Researcher: The target is a winged helix-turn-helix transcriptional regulator from an unclassified Bradyrhizobium, possibly just one domain of it: MRFGDLRERLGDVSPALLTDRLNALIEAGVVQRAVLPAPFNAQVYELTETGRAIQPAIRELIRWGGRFLFPMRKGEAFEPDWVLLALEAIARRTAVPQCRIGLRIPYPGGSAGFIIEGGSEGTRIAKGQSSGIAAIEAQFDILLQILGRHLPLDEAVASGAAKIEGSSQTLRRLPSLFELATAKR

The starting design is a 68-residue minibinder: HSKISKEELQELYYQLFISSIKVDKALRDVDDGDGDDSNEKIIKLAEALDNLAKILAKFYPVFLEAMQ

How does it sit?

Modeller: The structures and every change in binding are computed, and no measurement confirms them. Binder helix 1 lays F17, S20 and I21 against a largely hydrophobic target surface around I62, with salt bridges to the target's R73, R59, E88 and R52. Helix 2 reaches the target's Y45 strand, L18 and R21.

Researcher: What does Q10Y/S20V/D24F do to the binder?

Modeller: Predicted binding is far weaker. Originally, Q10 hydrogen-bonds to the target backbone at F70 and P71, S20 rests on target L61 and I62, and D24 pairs with target Q55 and R59. The variant has no reliable placement, so the cause is unclear.

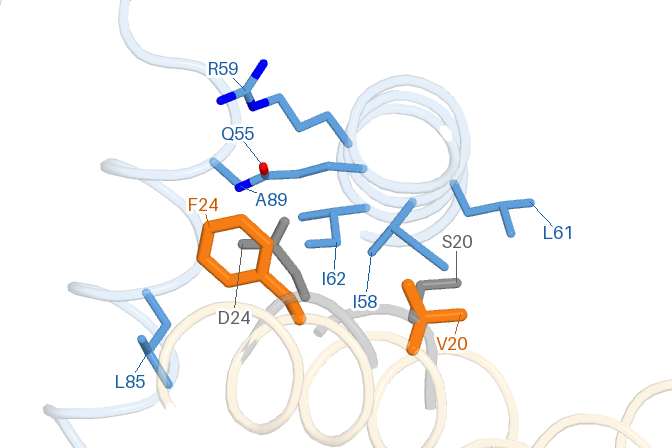
Binder mutations D24F and S20V near target Q55, R59, L61 and I62, with old side chains gray, new ones orange and target residues blue. Throughout, dashed lines are the polar contacts of just the one model drawn; the discussion ignores those that don't recur across predictions.

Researcher: And K25A/E47K/I55V?

Modeller: The prediction is essentially unchanged, so the starting sequence remains the working design. A25 only grazes target L85, where the lysine packed. K47 gives up a faint touch on target V13, and position 55 has no lasting target contact either way.

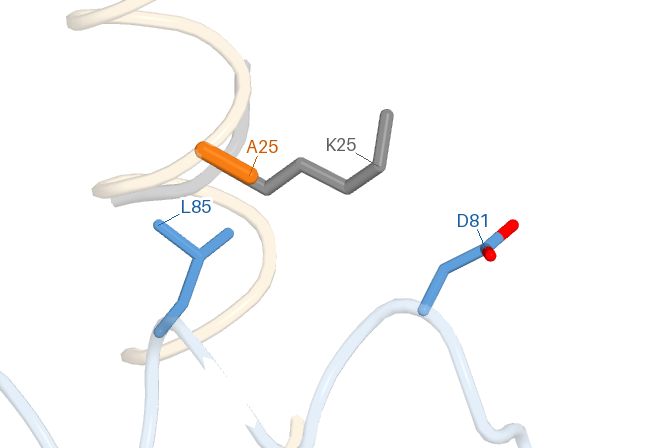
Binder K25A beside target D81 and L85.

Researcher: How does Q10L/S20A/D50E fare?

Modeller: It is a large predicted loss, with no dependable pose. Leucine cannot supply Q10's side-chain hydrogen bonds, alanine removes the hydroxyl beside target L61 and I62, and glutamate lengthens the acid that paired with target R21. Any of these might matter.

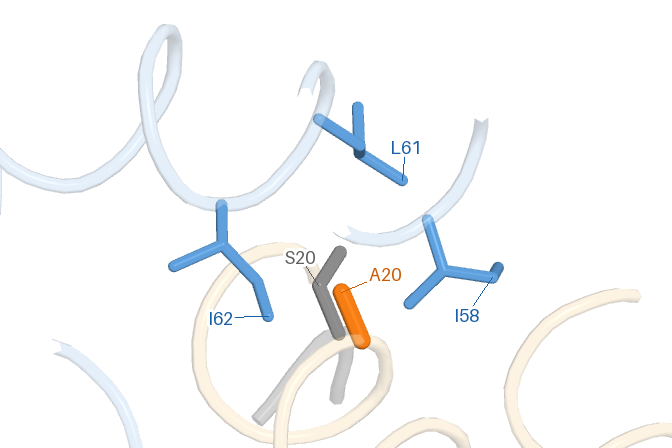
Binder S20A with target I58, L61 and I62.

Researcher: What about D24A/K25A/A46V?

Modeller: The modelled interface improves, and this becomes the working design. V46 packs against target L18, R21 and L25, where alanine hardly reached. A24 gives up the polar links to target Q55 and R59 and lightly touches I58, I62 and A89, while binder R28 no longer sits near the like-charged target R59. A25 again grazes target L85. Since K25A also appears in a neutral variant, fuller packing at 46 or the change around 24 seems the likelier source.

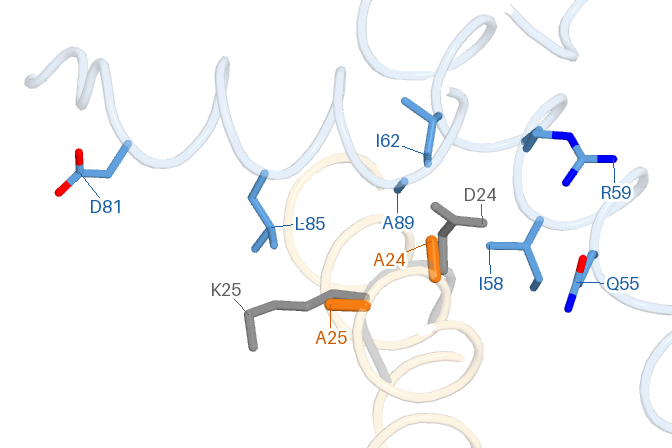
Binder D24A and K25A near target Q55, R59, I62 and L85.

Researcher: What happens with S20E/I21V/F63H?

Modeller: That variant is predicted to bind much worse. E20 keeps target L61 but loses I62, and V21 retains the isoleucine's partners. H63 lets go of target W64, as does binder Y13. Placing a charge on a hydrophobic surface and losing aromatic packing are both plausible costs.

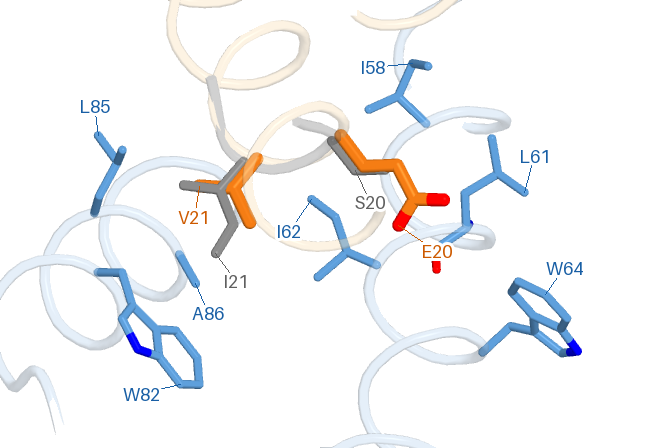
Binder I21V and S20E among target L61, I62, W64 and A86.

Researcher: And L27I/L49P/D50L?

Modeller: The combination is computed to be highly unfavorable, and it finds no convincing pose. In the working design, L27 lies on target I54 and Q55, L49 on target L25, and D50 pairs with target R21. Proline may disrupt helix 2, and leucine cannot form that salt bridge.

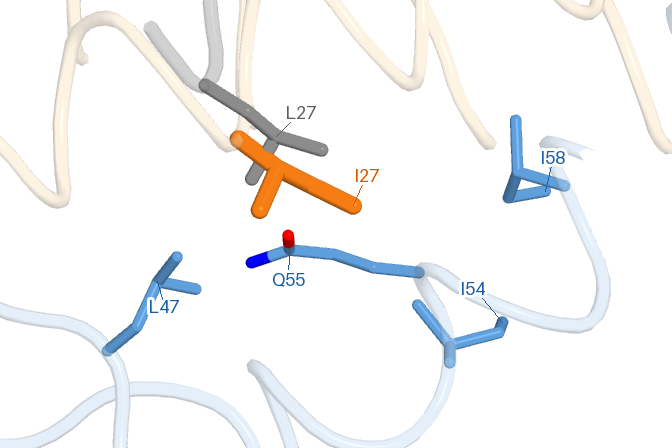
Binder L27I near target L47, I54, Q55 and I58.

Researcher: What comes of D31I/I42M/I55V?

Modeller: Predicted binding stays about level, and the working design stands. I31 trades a salt bridge with target R52 for packing on L47, R52 and Q55. M42 adds target V31 to its contacts along Y45, E46 and L47, and V55 stays off the interface. The added packing may just offset the lost charge pair.

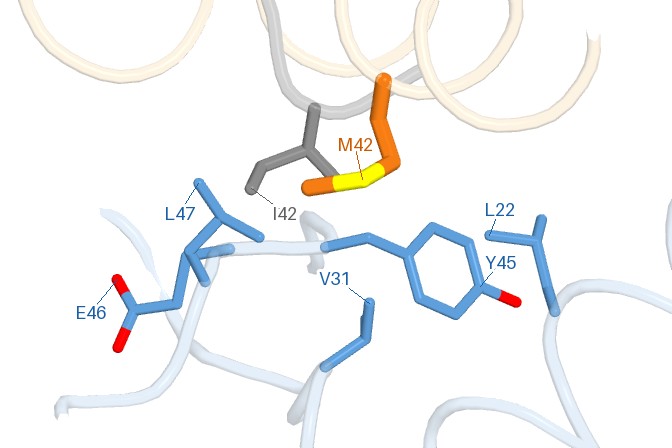
Binder I42M with target V31, Y45, E46 and L47.

Researcher: How about V23A/I42M/E47K?

Modeller: This is a predicted gain, and all three mutations enter the working design. K47 forms a salt bridge with target D12, which glutamate would repel, and packs on V13. The flexible M42 reaches target L22 and V31 while leaving L47, and A23 eases away from target I58. Both I42M and E47K also occur in neutral variants, so the benefit may depend on the combination or on V23A.

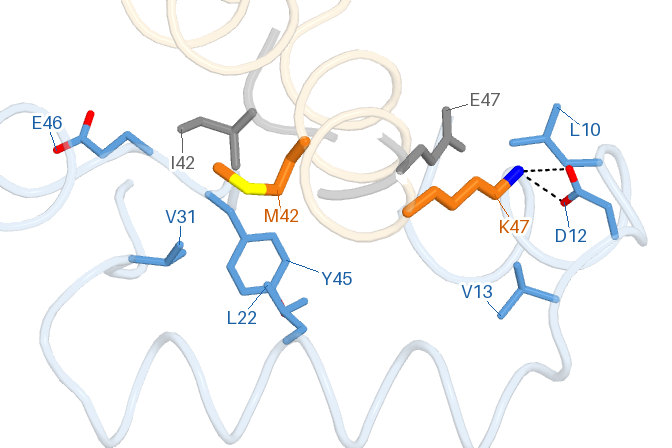
Binder I42M and E47K with target D12, V13, L22 and V31.

Researcher: What does E11D/S20M/I21Y give?

Modeller: The modelled interface deteriorates sharply. D11 keeps the salt bridge to target R73 but comes close to the acidic E76. M20 still touches target L61 and I62, whereas Y21 leaves target I62 and A86 to lie on W82 and L85. Binder Q10 also loses its hydrogen bond to target F70, suggesting that the bulkier residues shift helix 1.

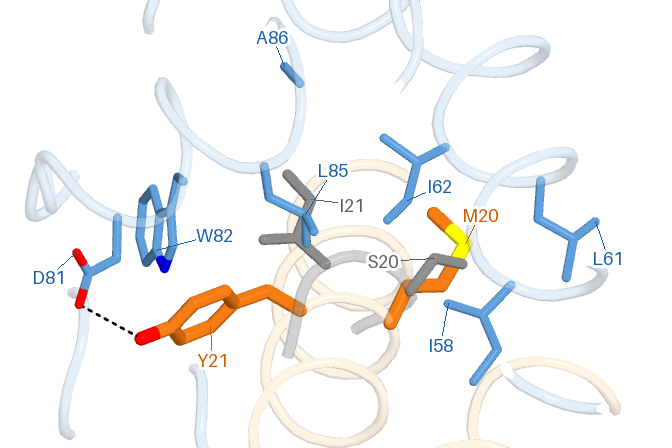
Binder I21Y and S20M near target L61, I62, W82 and L85.

Researcher: And Q10N/I18V/D31I?

Modeller: There is little predicted change, so none is kept. The shorter N10 loses the hydrogen bonds to the target's L69 to P71 backbone, V18 drops target W82, and I31 touches R52 without a salt bridge. Small packing gains elsewhere may compensate, but Q10's hydrogen bonds appear dispensable here.

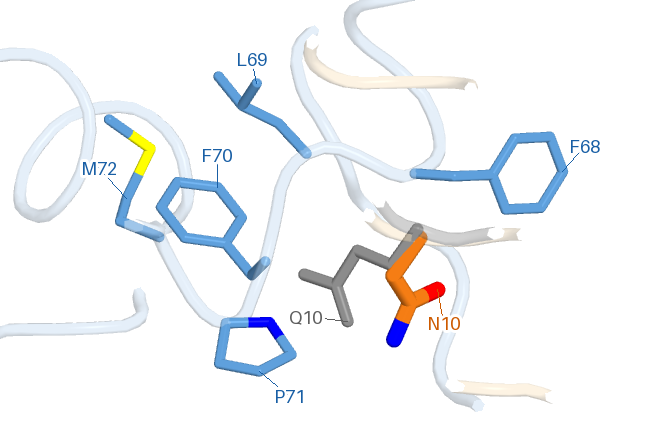
Binder Q10N beside the target loop from F68 to M72.

Researcher: What is the result of L16Y/F17H/V46D?

Modeller: Predicted binding is much weaker. Y16 adds a hydrogen bond to the backbone of target L61, and D46 forms a salt bridge with target R21 but leaves L18. H17 keeps target I62 and L69 while losing G65, G66 and L144, and binder S20 loses its packing. The new polar contacts apparently cannot replace the hydrophobic fit.

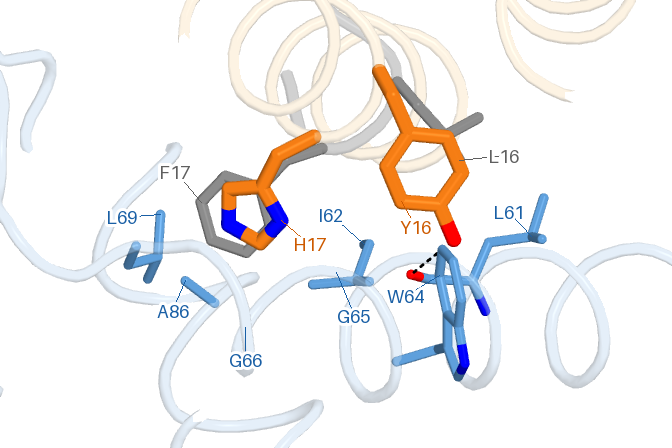
Binder F17H and L16Y around target L61, I62, G65 and G66.

Researcher: How does S20L/L27I/L56S compare?

Modeller: It is computed to be strongly unfavorable. L20 adds target I58, but I27 loses target L47 and S56 loses target L61. Binder Y13 and L16 come off target W64, and F17 off G66. A larger residue at 20 may prop the helix away, though the other mutations remove packing too.

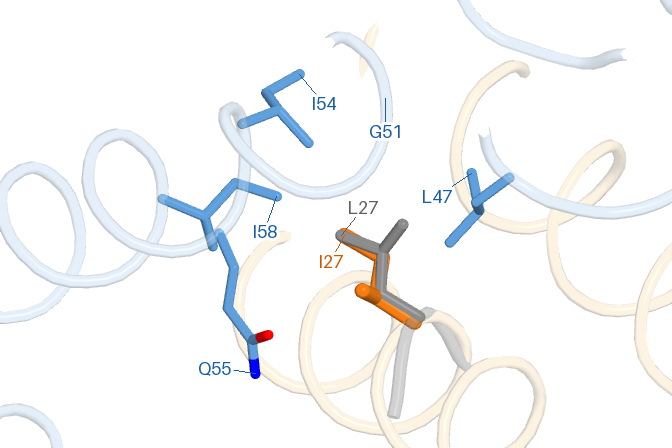
Binder L27I with target L47, G51, I54 and Q55.

Researcher: What about F17Y/I21Y/K47V?

Modeller: The variant is predicted to bind far worse. Y17 and Y21 hydrogen-bond to the target backbone at W82 and D81, respectively. However, Y17 loses target G65 and L144, Y21 again leaves I62 and A86, and V47 forfeits D12 and V13. Crowding by the tyrosines and the missing salt bridge could each contribute.

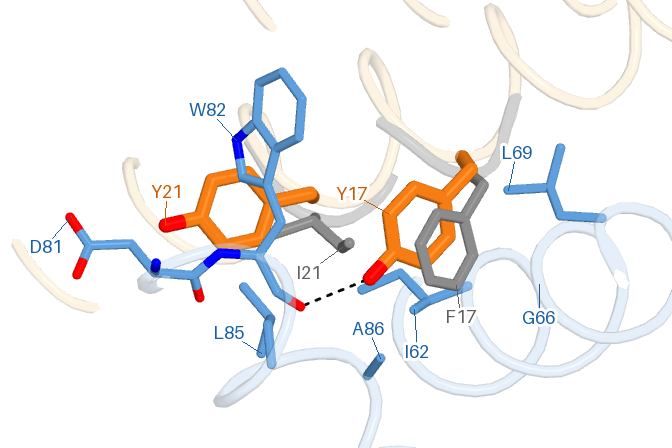
Binder F17Y and I21Y near target I62, D81, W82 and A86.

Researcher: And I21V/N39Q/E40V?

Modeller: Here the modelled interface deteriorates. V21 and V40 keep their predecessors' partners, and Q39 holds the hydrogen bond to the backbone of target Y45 while losing F3. Elsewhere, binder F17 loses target L144, A24 loses L85 and M42 loses V31, although binder D37 gains a salt bridge with target R9. These scattered changes offer no clear explanation.

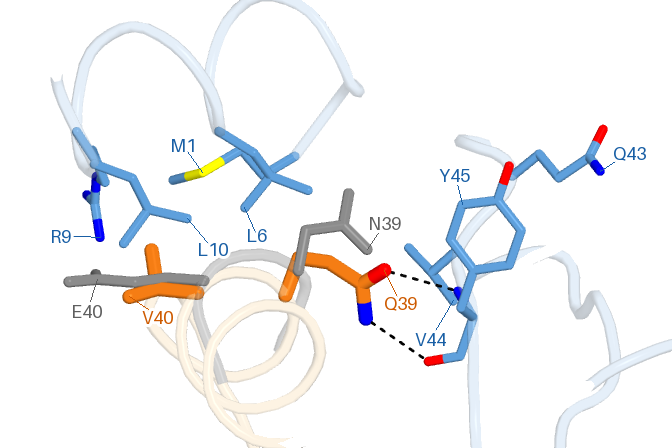
Binder N39Q and E40V with target L6, R9, V44 and Y45.

Researcher: What does Y14G/I21S/D31I/S38A do?

Modeller: Predicted binding is stronger, and this becomes the working design. G14 nearly releases target L69, and S21 keeps target W82 and A86 without I62. I31 exchanges its salt bridge for packing on target L47, R52 and Q55, and A38 settles on target V44. Binder L16, F17 and I18 gain target G65, A86 and E76, respectively. Smaller side chains may let helix 1 sit closer, but no mutation is isolated, and the other variants with D31I are neutral.

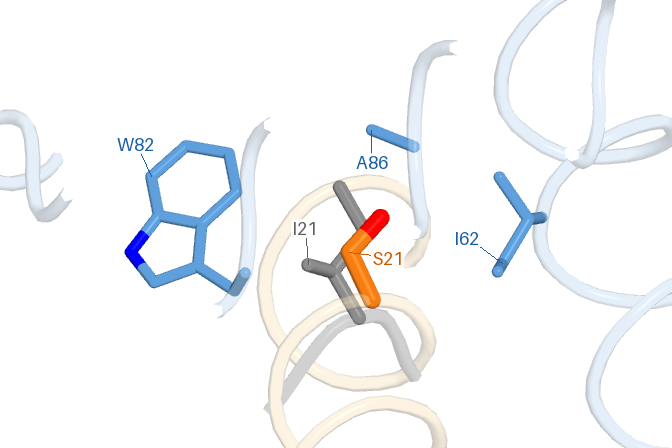
Binder I21S with target I62, W82 and A86.

Researcher: Which design comes out best overall?

Modeller: That one, carrying Y14G/I21S/V23A/D24A/K25A/D31I/S38A/I42M/A46V/E47K. It has a confidently modelled interface and is predicted to bind far better than the start: HSKISKEELQELYGQLFISSSKAAAALRDVIDGDGDDANEKMIKLVKALDNLAKILAKFYPVFLEAMQ

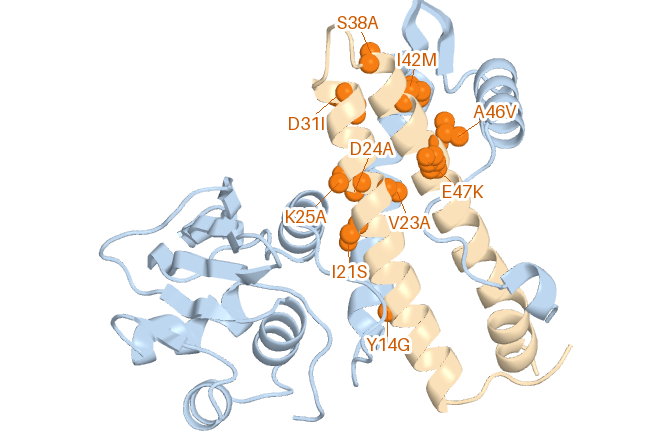
The whole final complex, with the target pale blue, the binder pale orange and side chains that differ from the start as orange spheres.

Researcher: So what does this target want from a binder?

Modeller: On helix 1, the predictions favor phenylalanine at 17, lying over target G65 and G66 and reaching I62, L69, A86 and L144. Small residues accompany it: glycine at 14, serine at 20 and 21, and alanine at 23 to 25. Hydrophobic L16 and F59 cover target W64, L52 and L56 meet target L61, and L27, V30 and I31 gather around target L47.

On helix 2, they favor N39 hydrogen-bonding to the target's strand backbone, methionine at 42 along that strand, and valine at 46 against target L18 and R21. Lysine at 47 lies by target V13, though its salt bridge is absent from the final model. The remaining charge pairs join binder K22, R28 and D50 to target E76, E88 and R21.

They disfavor histidine or tyrosine at 17, tyrosine at 21, acid at 46 and proline within helix 2. Every variant replacing S20, even with alanine, or D50 is a large predicted loss. These mutations all arrive with others, so the warnings are inferences, but extra hydrogen bonds and salt bridges repeatedly fail to rescue variants that lose close hydrophobic packing.